# Side-chain swaps in a nanobody against a ketosteroid isomerase-related protein

The target was a ketosteroid isomerase-related protein from Chitinophaga, possibly a single domain of it.

Target sequence: MSNVWKSIQDIYLALEQGNIGKIMTLIEEDTLFMLDKPLGGTYRGREGLLLLIGRFYQGGSRVSKHIVQMVSQDDRVMVSGCTEVLVNGEVIGEVPFADVWIVEDGRIVEVQLYCLDTALVSKCFL

Starting nanobody, numbered sequentially rather than by an antibody scheme: QVQLQESGGGLVQPGGSLRLSCAASGTILSIQVLGWYRQAPGKERELVASILGSGDTYYAESVEGRFTISRDNVKNTLYLQMNSLKPEDTAMYYCRDFNTRSWGQGTQVTVSS

The two are predicted to dock like this:
Amino acid sequence: MSNVWKSIQDIYLALEQGNIGKIMTLIEEDTLFMLDKPLGGTYRGREGLLLLIGRFYQGGSRVSKHIVQMVSQDDRVMVSGCTEVLVNGEVIGEVPFADVWIVEDGRIVEVQLYCLDTALVSKCFL
Amino acid sequence: QVQLQESGGGLVQPGGSLRLSCAASGTILSIQVLGWYRQAPGKERELVASILGSGDTYYAESVEGRFTISRDNVKNTLYLQMNSLKPEDTAMYYCRDFNTRSWGQGTQVTVSS
Repeated sequence: MSNVWKSIQDIYLALEQGNIGKIMTLIEEDTLFMLDKPLGGTYRGREGLLLLIGRFYQGGSRVSKHIVQMVSQDDRVMVSGCTEVLVNGEVIGEVPFADVWIVEDGRIVEVQLYCLDTALVSKCFL
Repeated sequence: QVQLQESGGGLVQPGGSLRLSCAASGTILSIQVLGWYRQAPGKERELVASILGSGDTYYAESVEGRFTISRDNVKNTLYLQMNSLKPEDTAMYYCRDFNTRSWGQGTQVTVSS
């Protein structure tokens, strides 16, 4: 089991706990976070994560992701499961997600974030 | 429109302390994501500390244990308490509101004997 596999698991655990500071320690300054439209953008490193958090967590909202499957092949780690959207501590929606983590030389270089209901996410955070 | 103003910088001896303040002009600082950056001469700007509305914090390894980020919701002010200052902490310090992507103009901190 690679250190990258465990780091990815720890990121999802930290997100569930609302521990963004822990996530900040598990990524690198050149890690890319990518979301496609309508919430889209490319966010780089710790600054990028904070910008992404600032965009999505306005008004006391946050997300928690619960892993259902996690598999790896070659330079990819695929994670799927259910995202809970919380506002002021109350779950207001749930959407399936799939994240594609790209790894080079034992480092996380990119994560592509997908969800099945971008309309719900847009309403909750925009 | 948000205009951020830092204050509290200055010249201090090694081992000394300073407290930086950041206040928004004409509006209230965002409650979600705030941070302090610094830029030393000839170096890239780096994130020093961040704080979320939940109180969750992050510190760069070079300052952890010596610096404390905090906010005063009554005064709508972000702070950076800097203790045990070292010459390598010399830099222009900037506050940032990540929700609006706003920057302050900076305040100079110089640590020199």

All structures and outcomes here were computed, and none was measured by experiment.

## 1. Phe98Met

The first step swapped the binder's Phe98, in CDR3, which lay against the target's helical residues Glu47, Leu50 and Leu51. The Phe98Met variant was predicted to lose affinity and was dropped.

Met98 kept both leucines but lost Glu47. Other contacts rearranged: the binder's Tyr37 gained a hydrogen bond to Glu47, while its Val33 left the target's Ile53, and its Leu47 and Ser50 left Leu50. Thinner hydrophobic packing may have outweighed the gains.

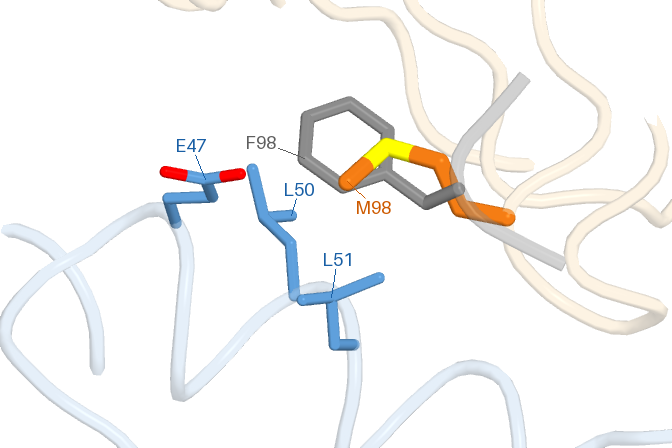
Phe98Met, with the old side chain in gray, the new one in orange and target Glu47, Leu50 and Leu51 in blue. Only one of the repeated predictions is pictured each time, with dashes for its possible hydrogen bonds; some don't hold up in repeat predictions, and the text doesn't count them.

## 2. Gln32Leu + Arg101Phe

The binder's Gln32, in CDR1, had no lasting target contact, while Arg101, in CDR3, rested on the target's Leu51. With Gln32Leu + Arg101Phe in place, the modelled binder plausibly bound far worse, and the parent sequence stayed.

No reliable pose emerged. Both swaps traded polar groups for hydrophobic ones, and their effects could not be separated.

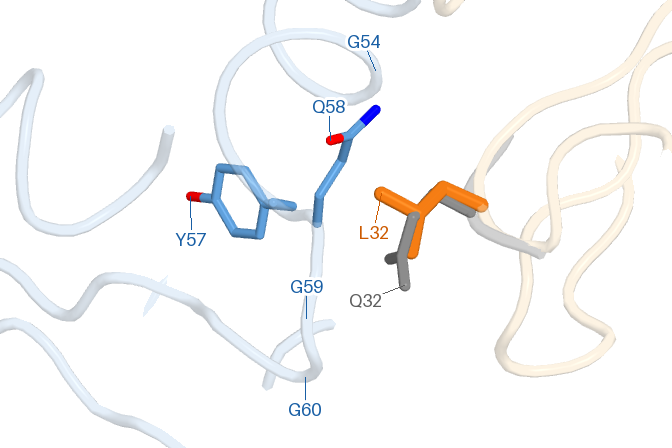
Gln32Leu with target Gly54, Tyr57 and Gln58.

## 3. Tyr58Asn

Tyr58, in the binder's CDR2, lay against the target's Met24 and Arg46 and hydrogen-bonded to the latter. Tyr58Asn made predicted binding far worse and was rejected.

The complex could not be placed with confidence. Asparagine can form hydrogen bonds, but probably lacked the reach and broad surface of the ring.

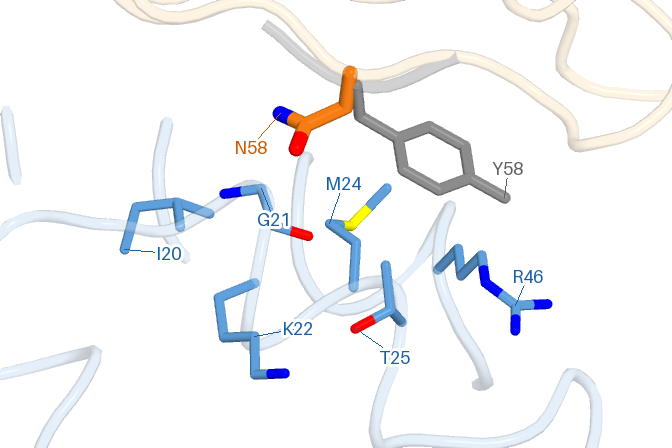
Tyr58Asn laid onto the parent's pose, with target Gly21, Met24 and Arg46.

## 4. Tyr58Lys

The same binder tyrosine, which contacted the target's Met24 and Arg46, became lysine. With Tyr58Lys introduced, the predicted verdict was severe impairment, so Tyr58 remained.

The pose was again uncertain. Loss of the ring could explain both results at this position, and lysine may also have been repelled by Arg46.

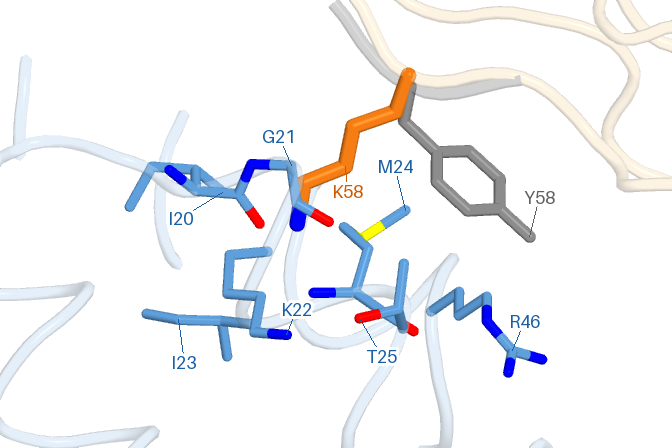
Tyr58Lys laid onto the parent's pose, with target Gly21, Met24 and Arg46.

## 5. Phe98Tyr

This step added a hydroxyl to the binder's Phe98, the ring against the target's Glu47, Leu50 and Leu51. Computed against the parent sequence, Phe98Tyr was strongly negative for binding and was discarded.

No dependable arrangement was found. The hydroxyl may have been crowded, or buried beside the leucines without a hydrogen-bond partner.

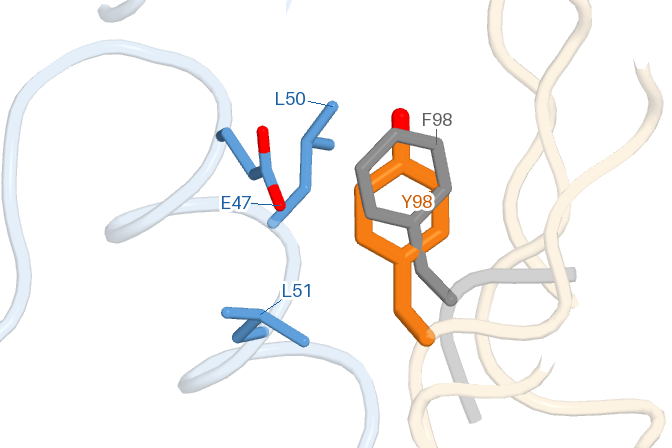
Phe98Tyr with target Glu47, Leu50 and Leu51.

## 6. Asp56Gly + Arg96Tyr

The binder's Asp56, in CDR2, touched the target's Ile20 and hydrogen-bonded to the backbone of Ile20 and Gly21. Arg96, in CDR3, formed a salt bridge with the target's Glu47. Predicted binding after Asp56Gly + Arg96Tyr was much weaker, and neither swap was kept.

The variant had no convincing pose. Glycine removed the carboxylate and tyrosine removed the positive charge, and either loss might have sufficed.

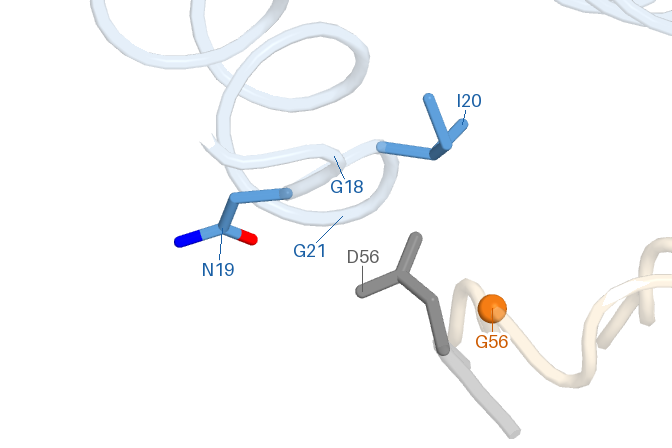
Asp56Gly with target Asn19, Ile20 and Gly21.

## 7. Asp56Tyr + Phe98Leu

The binder's Asp56 bonded to the target backbone at Ile20 and Gly21, and its Phe98 covered Glu47, Leu50 and Leu51. The Asp56Tyr + Phe98Leu variant was predicted to lose much of its affinity and was set aside.

Its placement was unresolved. Tyrosine may have been too bulky near the backbone, or leucine a poor substitute for the flat ring.

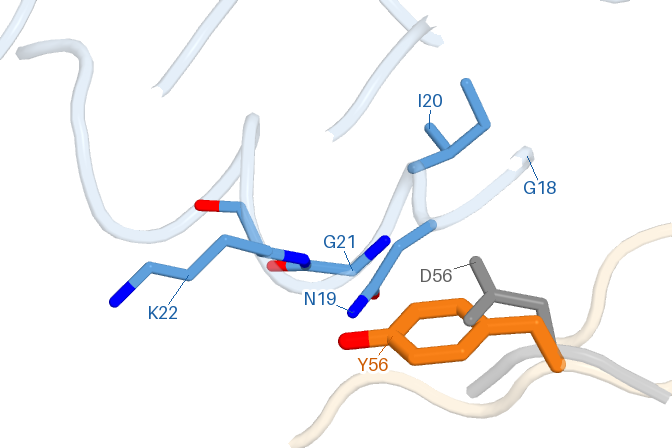
Asp56Tyr laid onto the parent's pose, with target Asn19, Ile20 and Gly21.

## 8. Phe98Lys + Arg101Val

In CDR3, Phe98 and Arg101 both touched the target's Leu51, with Phe98 also reaching Glu47 and Leu50. With Phe98Lys + Arg101Val in place, the binder was expected to bind far worse, so the parent sequence stood.

No trustworthy pose resulted. Although lysine could in principle pair with Glu47, a charge beside the leucines was probably costly. The shorter valine may also have contributed.

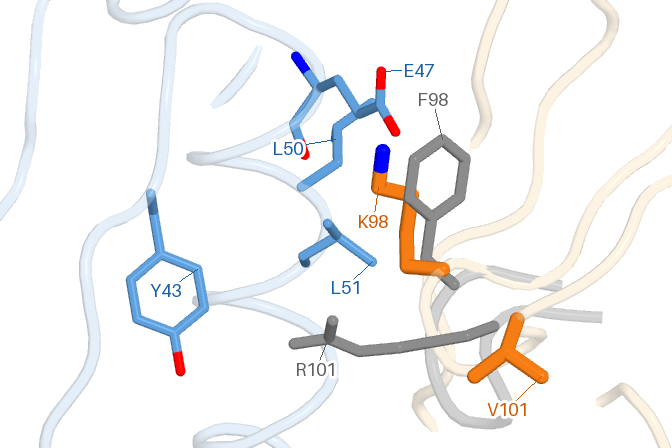
Phe98Lys + Arg101Val laid onto the parent's pose, with target Glu47, Leu50 and Leu51.

## 9. Val33Asn

Val33, in the binder's CDR1, sat against the target's helical Leu50, Ile53 and Gly54. Val33Asn made the binder far worse in predicted binding and was not retained.

The model did not settle on a pose. Asparagine is near valine in size, but its polar amide probably suited this nonpolar patch poorly.

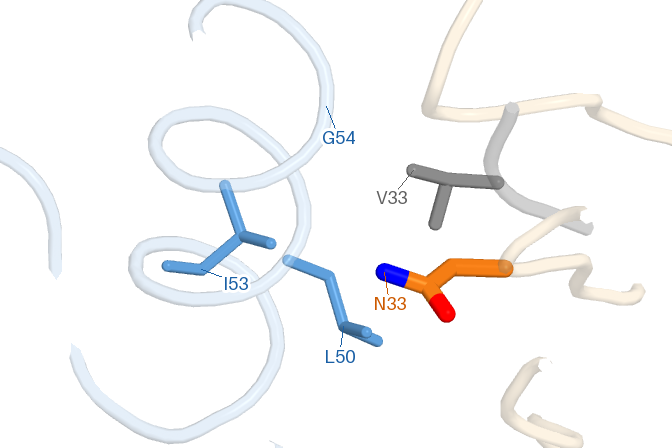
Val33Asn with target Leu50, Ile53 and Gly54.

## 10. Gln32Leu + Arg101Ile

The binder's Gln32 had no persistent target contact, and its Arg101 leaned on the target's Leu51. The predicted verdict on Gln32Leu + Arg101Ile was impairment, and the pair was dropped.

Ile101 still touched Leu51 and Leu32 found no steady partner, so the contacts did not explain the decline. Since step 2 also carried Leu32, isoleucine appeared less disruptive than phenylalanine at position 101.

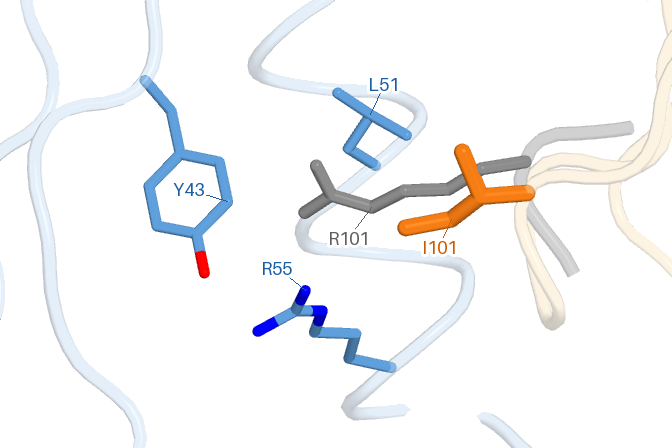
Arg101Ile with target Tyr43, Leu51 and Arg55.

## 11. Gln32Phe + Asp56Glu

This step replaced the binder's Gln32, which lacked a steady partner, and lengthened Asp56, which bonded to the target backbone at Ile20 and Gly21. Relative to the parent sequence, Gln32Phe + Asp56Glu was computed to be strongly negative for binding and was rejected.

The pose was unreliable. Glutamate kept the charge but may have overshot the backbone, although the new ring at position 32 could equally have been responsible.

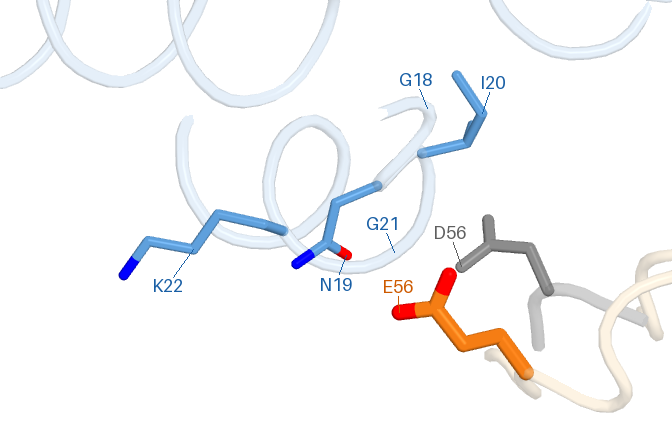
Asp56Glu with target Asn19, Ile20 and Gly21.

## 12. Gln32Asn + Phe98Met

The binder's Gln32 made no lasting contact, while its Phe98 lay on the target's Glu47, Leu50 and Leu51. Predicted binding after Gln32Asn + Phe98Met was stronger, and this variant became the parent sequence.

The pose shifted, with Met98 retaining the ring's partners. The binder's Tyr37 gained a hydrogen bond to Glu47, and its Ile31 reached the target's Gln58. Val33 exchanged the target's Ile53 and Gly54 for Leu51, and the binder's Leu47 left Leu50.

Phe98Met alone had fared worse, so Asn32 made the difference in that background. It had no steady contact itself and may have acted by reshaping CDR1. Whether it would have helped alongside Phe98 was untested.

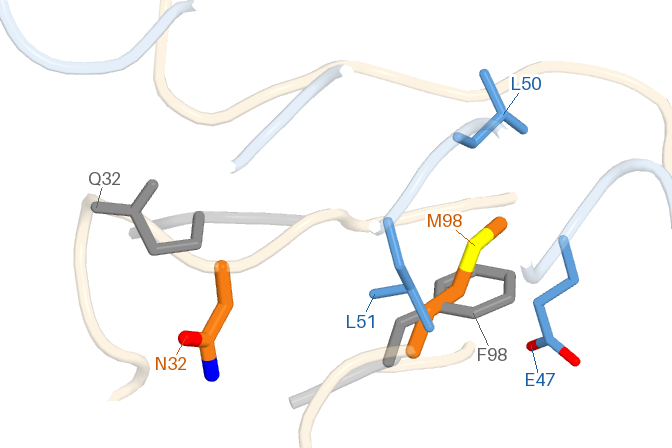
Gln32Asn + Phe98Met, with the old binder laid onto the new pose beside target Glu47, Leu50 and Leu51.

## 13. Gly53Ser + Met98Ile

Gly53, in the binder's CDR2, only grazed the target's Gln58, and Met98 lay across Glu47, Leu50 and Leu51. The Gly53Ser + Met98Ile variant was predicted to lose affinity sharply, and neither swap was carried forward.

No clear pose was obtained. Serine may have restricted the loop, or branched isoleucine may have lacked methionine's flexible reach.

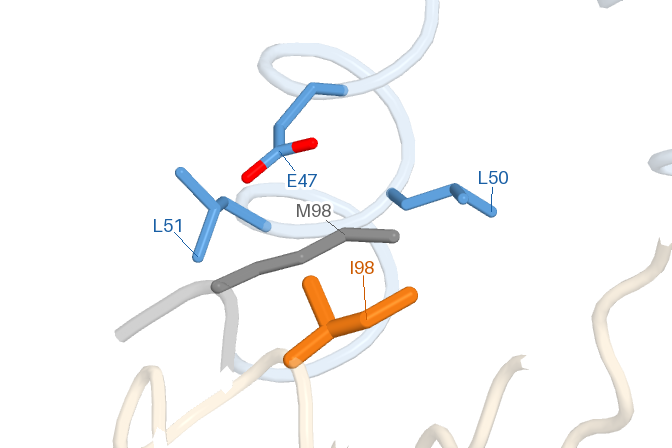
Met98Ile with target Glu47, Leu50 and Leu51.

## 14. Val33Pro + Ser50Asn

The binder's Val33 now rested on the target's Leu50 and Leu51, while its Ser50, in CDR2, just brushed Leu50. With Val33Pro + Ser50Asn in place, the modelled binder plausibly bound far worse, leaving the parent sequence unchanged.

The binder could not be positioned reliably. Proline could have distorted the backbone, and asparagine could have crowded the target's Leu50.

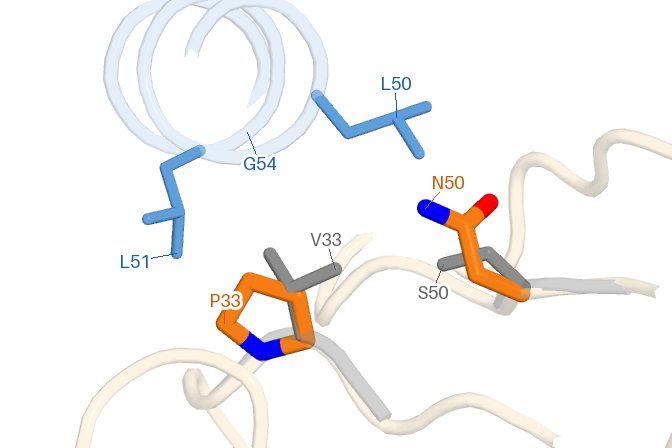
Val33Pro + Ser50Asn laid onto the parent's pose, with target Leu50, Leu51 and Gly54.

## 15. Gly53Ala

This swap added a methyl group to the binder's Gly53, which scarcely met the target's Gln58. Gly53Ala made predicted binding far worse and was discarded.

Ala53 had no steady partner. Elsewhere, the binder's Ile31, Asp56 and Tyr58 lost the target's Gln58, Tyr57 and Leu50, respectively. CDR2 may have needed a backbone shape that glycine adopts most easily, which would also fit the serine result in step 13.

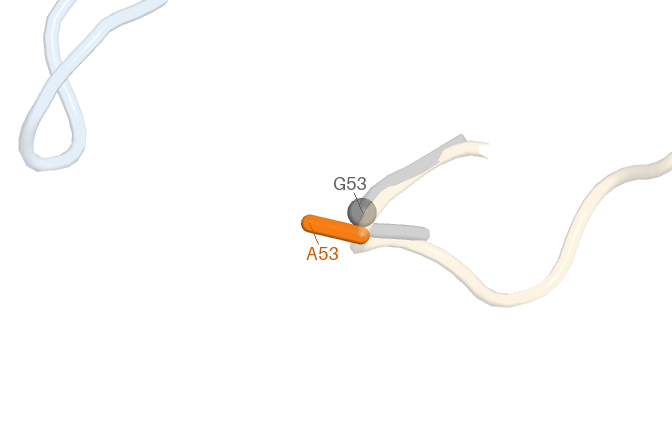
Gly53Ala, with the old binder laid onto the new pose and no target residue close enough to draw.

## 16. Val33Ile

The binder's Val33, against the target's Leu50 and Leu51, was lengthened by one carbon. With Val33Ile introduced, the predicted verdict was severe impairment, and valine stayed.

No credible pose was found. Isoleucine preserved both hydrophobicity and branching, which suggested that the site had little spare room.

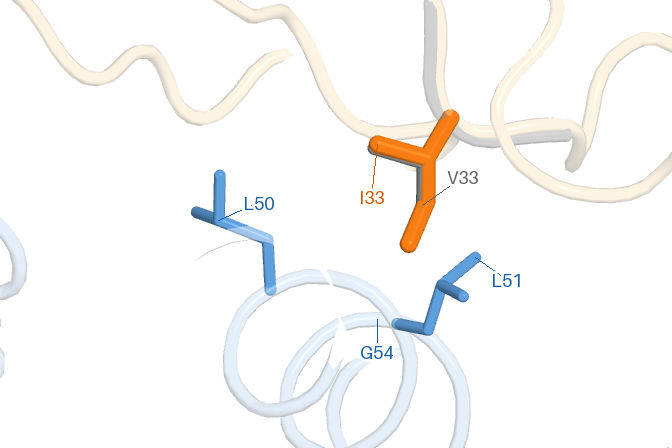
Val33Ile laid onto the parent's pose, with target Leu50, Leu51 and Gly54.

## 17. Ile28Thr

Ile28, in the binder's CDR1, had no sustained contact with the target. Computed against the parent sequence, Ile28Thr was positive for binding and was adopted as the new parent.

Thr28 also lacked a steady partner. The binder's Leu52 exchanged the target's Gly54 for Leu50, while its Ile31 left Gln58 and its Tyr58 left Leu50. These shifts did not clearly explain the gain, though a smaller, polar residue may have suited the loop better.

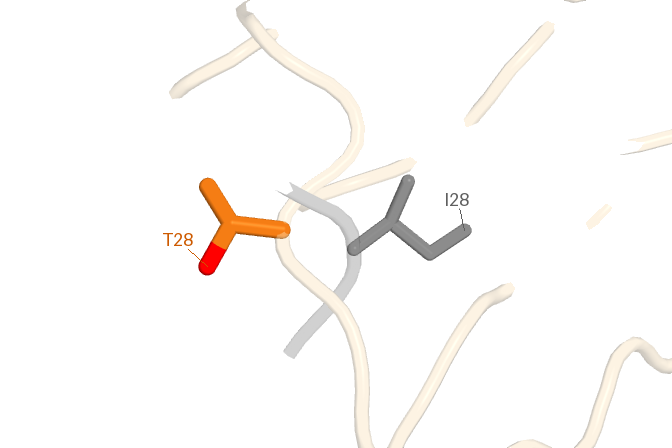
Ile28Thr, with no target residue close enough to draw.

## 18. Leu52Asn + Tyr58Phe

In CDR2, Leu52 lay against the target's Leu50, Ile53 and Tyr57, and Tyr58 against its Gly21 and Met24. Predicted binding after Leu52Asn + Tyr58Phe was much weaker, and the pair was rejected.

The pose was left in doubt. An amide in place of leucine probably disrupted hydrophobic packing, but loss of the tyrosine hydroxyl was not tested separately.

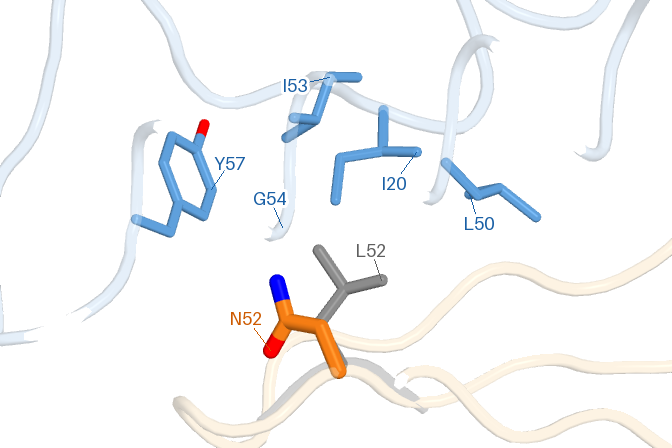
Leu52Asn laid onto the parent's pose, with target Leu50, Ile53 and Tyr57.

## 19. Val33Leu

The binder's Val33 still sat against the target's Leu50 and Leu51. The Val33Leu variant was predicted to lose much of its affinity and was not kept.

No firm pose emerged. Together with the asparagine and isoleucine results, this suggested that the site required both small size and nonpolar character.

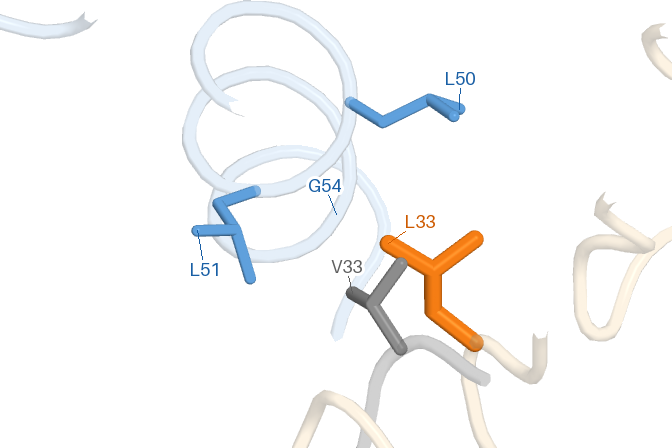
Val33Leu with target Leu50, Leu51 and Gly54.

## What the predictions favored

The best design carried Ile28Thr + Gln32Asn + Phe98Met. It had a confidently modelled interface and was predicted to bind far better than the starting nanobody.

Final sequence: QVQLQESGGGLVQPGGSLRLSCAASGTTLSINVLGWYRQAPGKERELVASILGSGDTYYAESVEGRFTISRDNVKNTLYLQMNSLKPEDTAMYYCRDMNTRSWGQGTQVTVSS

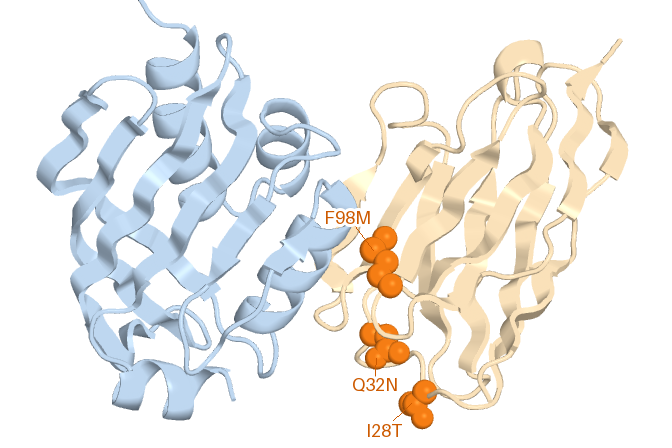
The final complex, with the target in pale blue, the binder in pale orange and the side chains changed from the start as orange spheres.

The predictions favored closely fitted nonpolar side chains over the target's helical Leu50, Leu51 and Ile53. The binder supplied these through a compact Val33, Leu52 and a flexible Met98, the last helpful only in the company of Asn32. An aromatic Tyr58 covered the target's Gly21 and Met24, while the binder's Leu52, Ser54 and Asp56 met the target's Tyr57.

Charged and polar partners completed the interface. The target's Glu47 took a salt bridge from Arg96 and a hydrogen bond from framework Tyr37, and its Arg62, on a strand, paired with Asp56. The predictions supported keeping both binder charges, although neither was swapped alone.

Away from direct contact, the predictions favored small polar residues at binder positions 28 and 32, and glycine at 53. They argued against larger or polar side chains at 33, a hydroxyl on the ring at 98, and loss of the ring at 58. Hydrophobic replacements at 32 and 101 also fared poorly, though only as parts of paired swaps.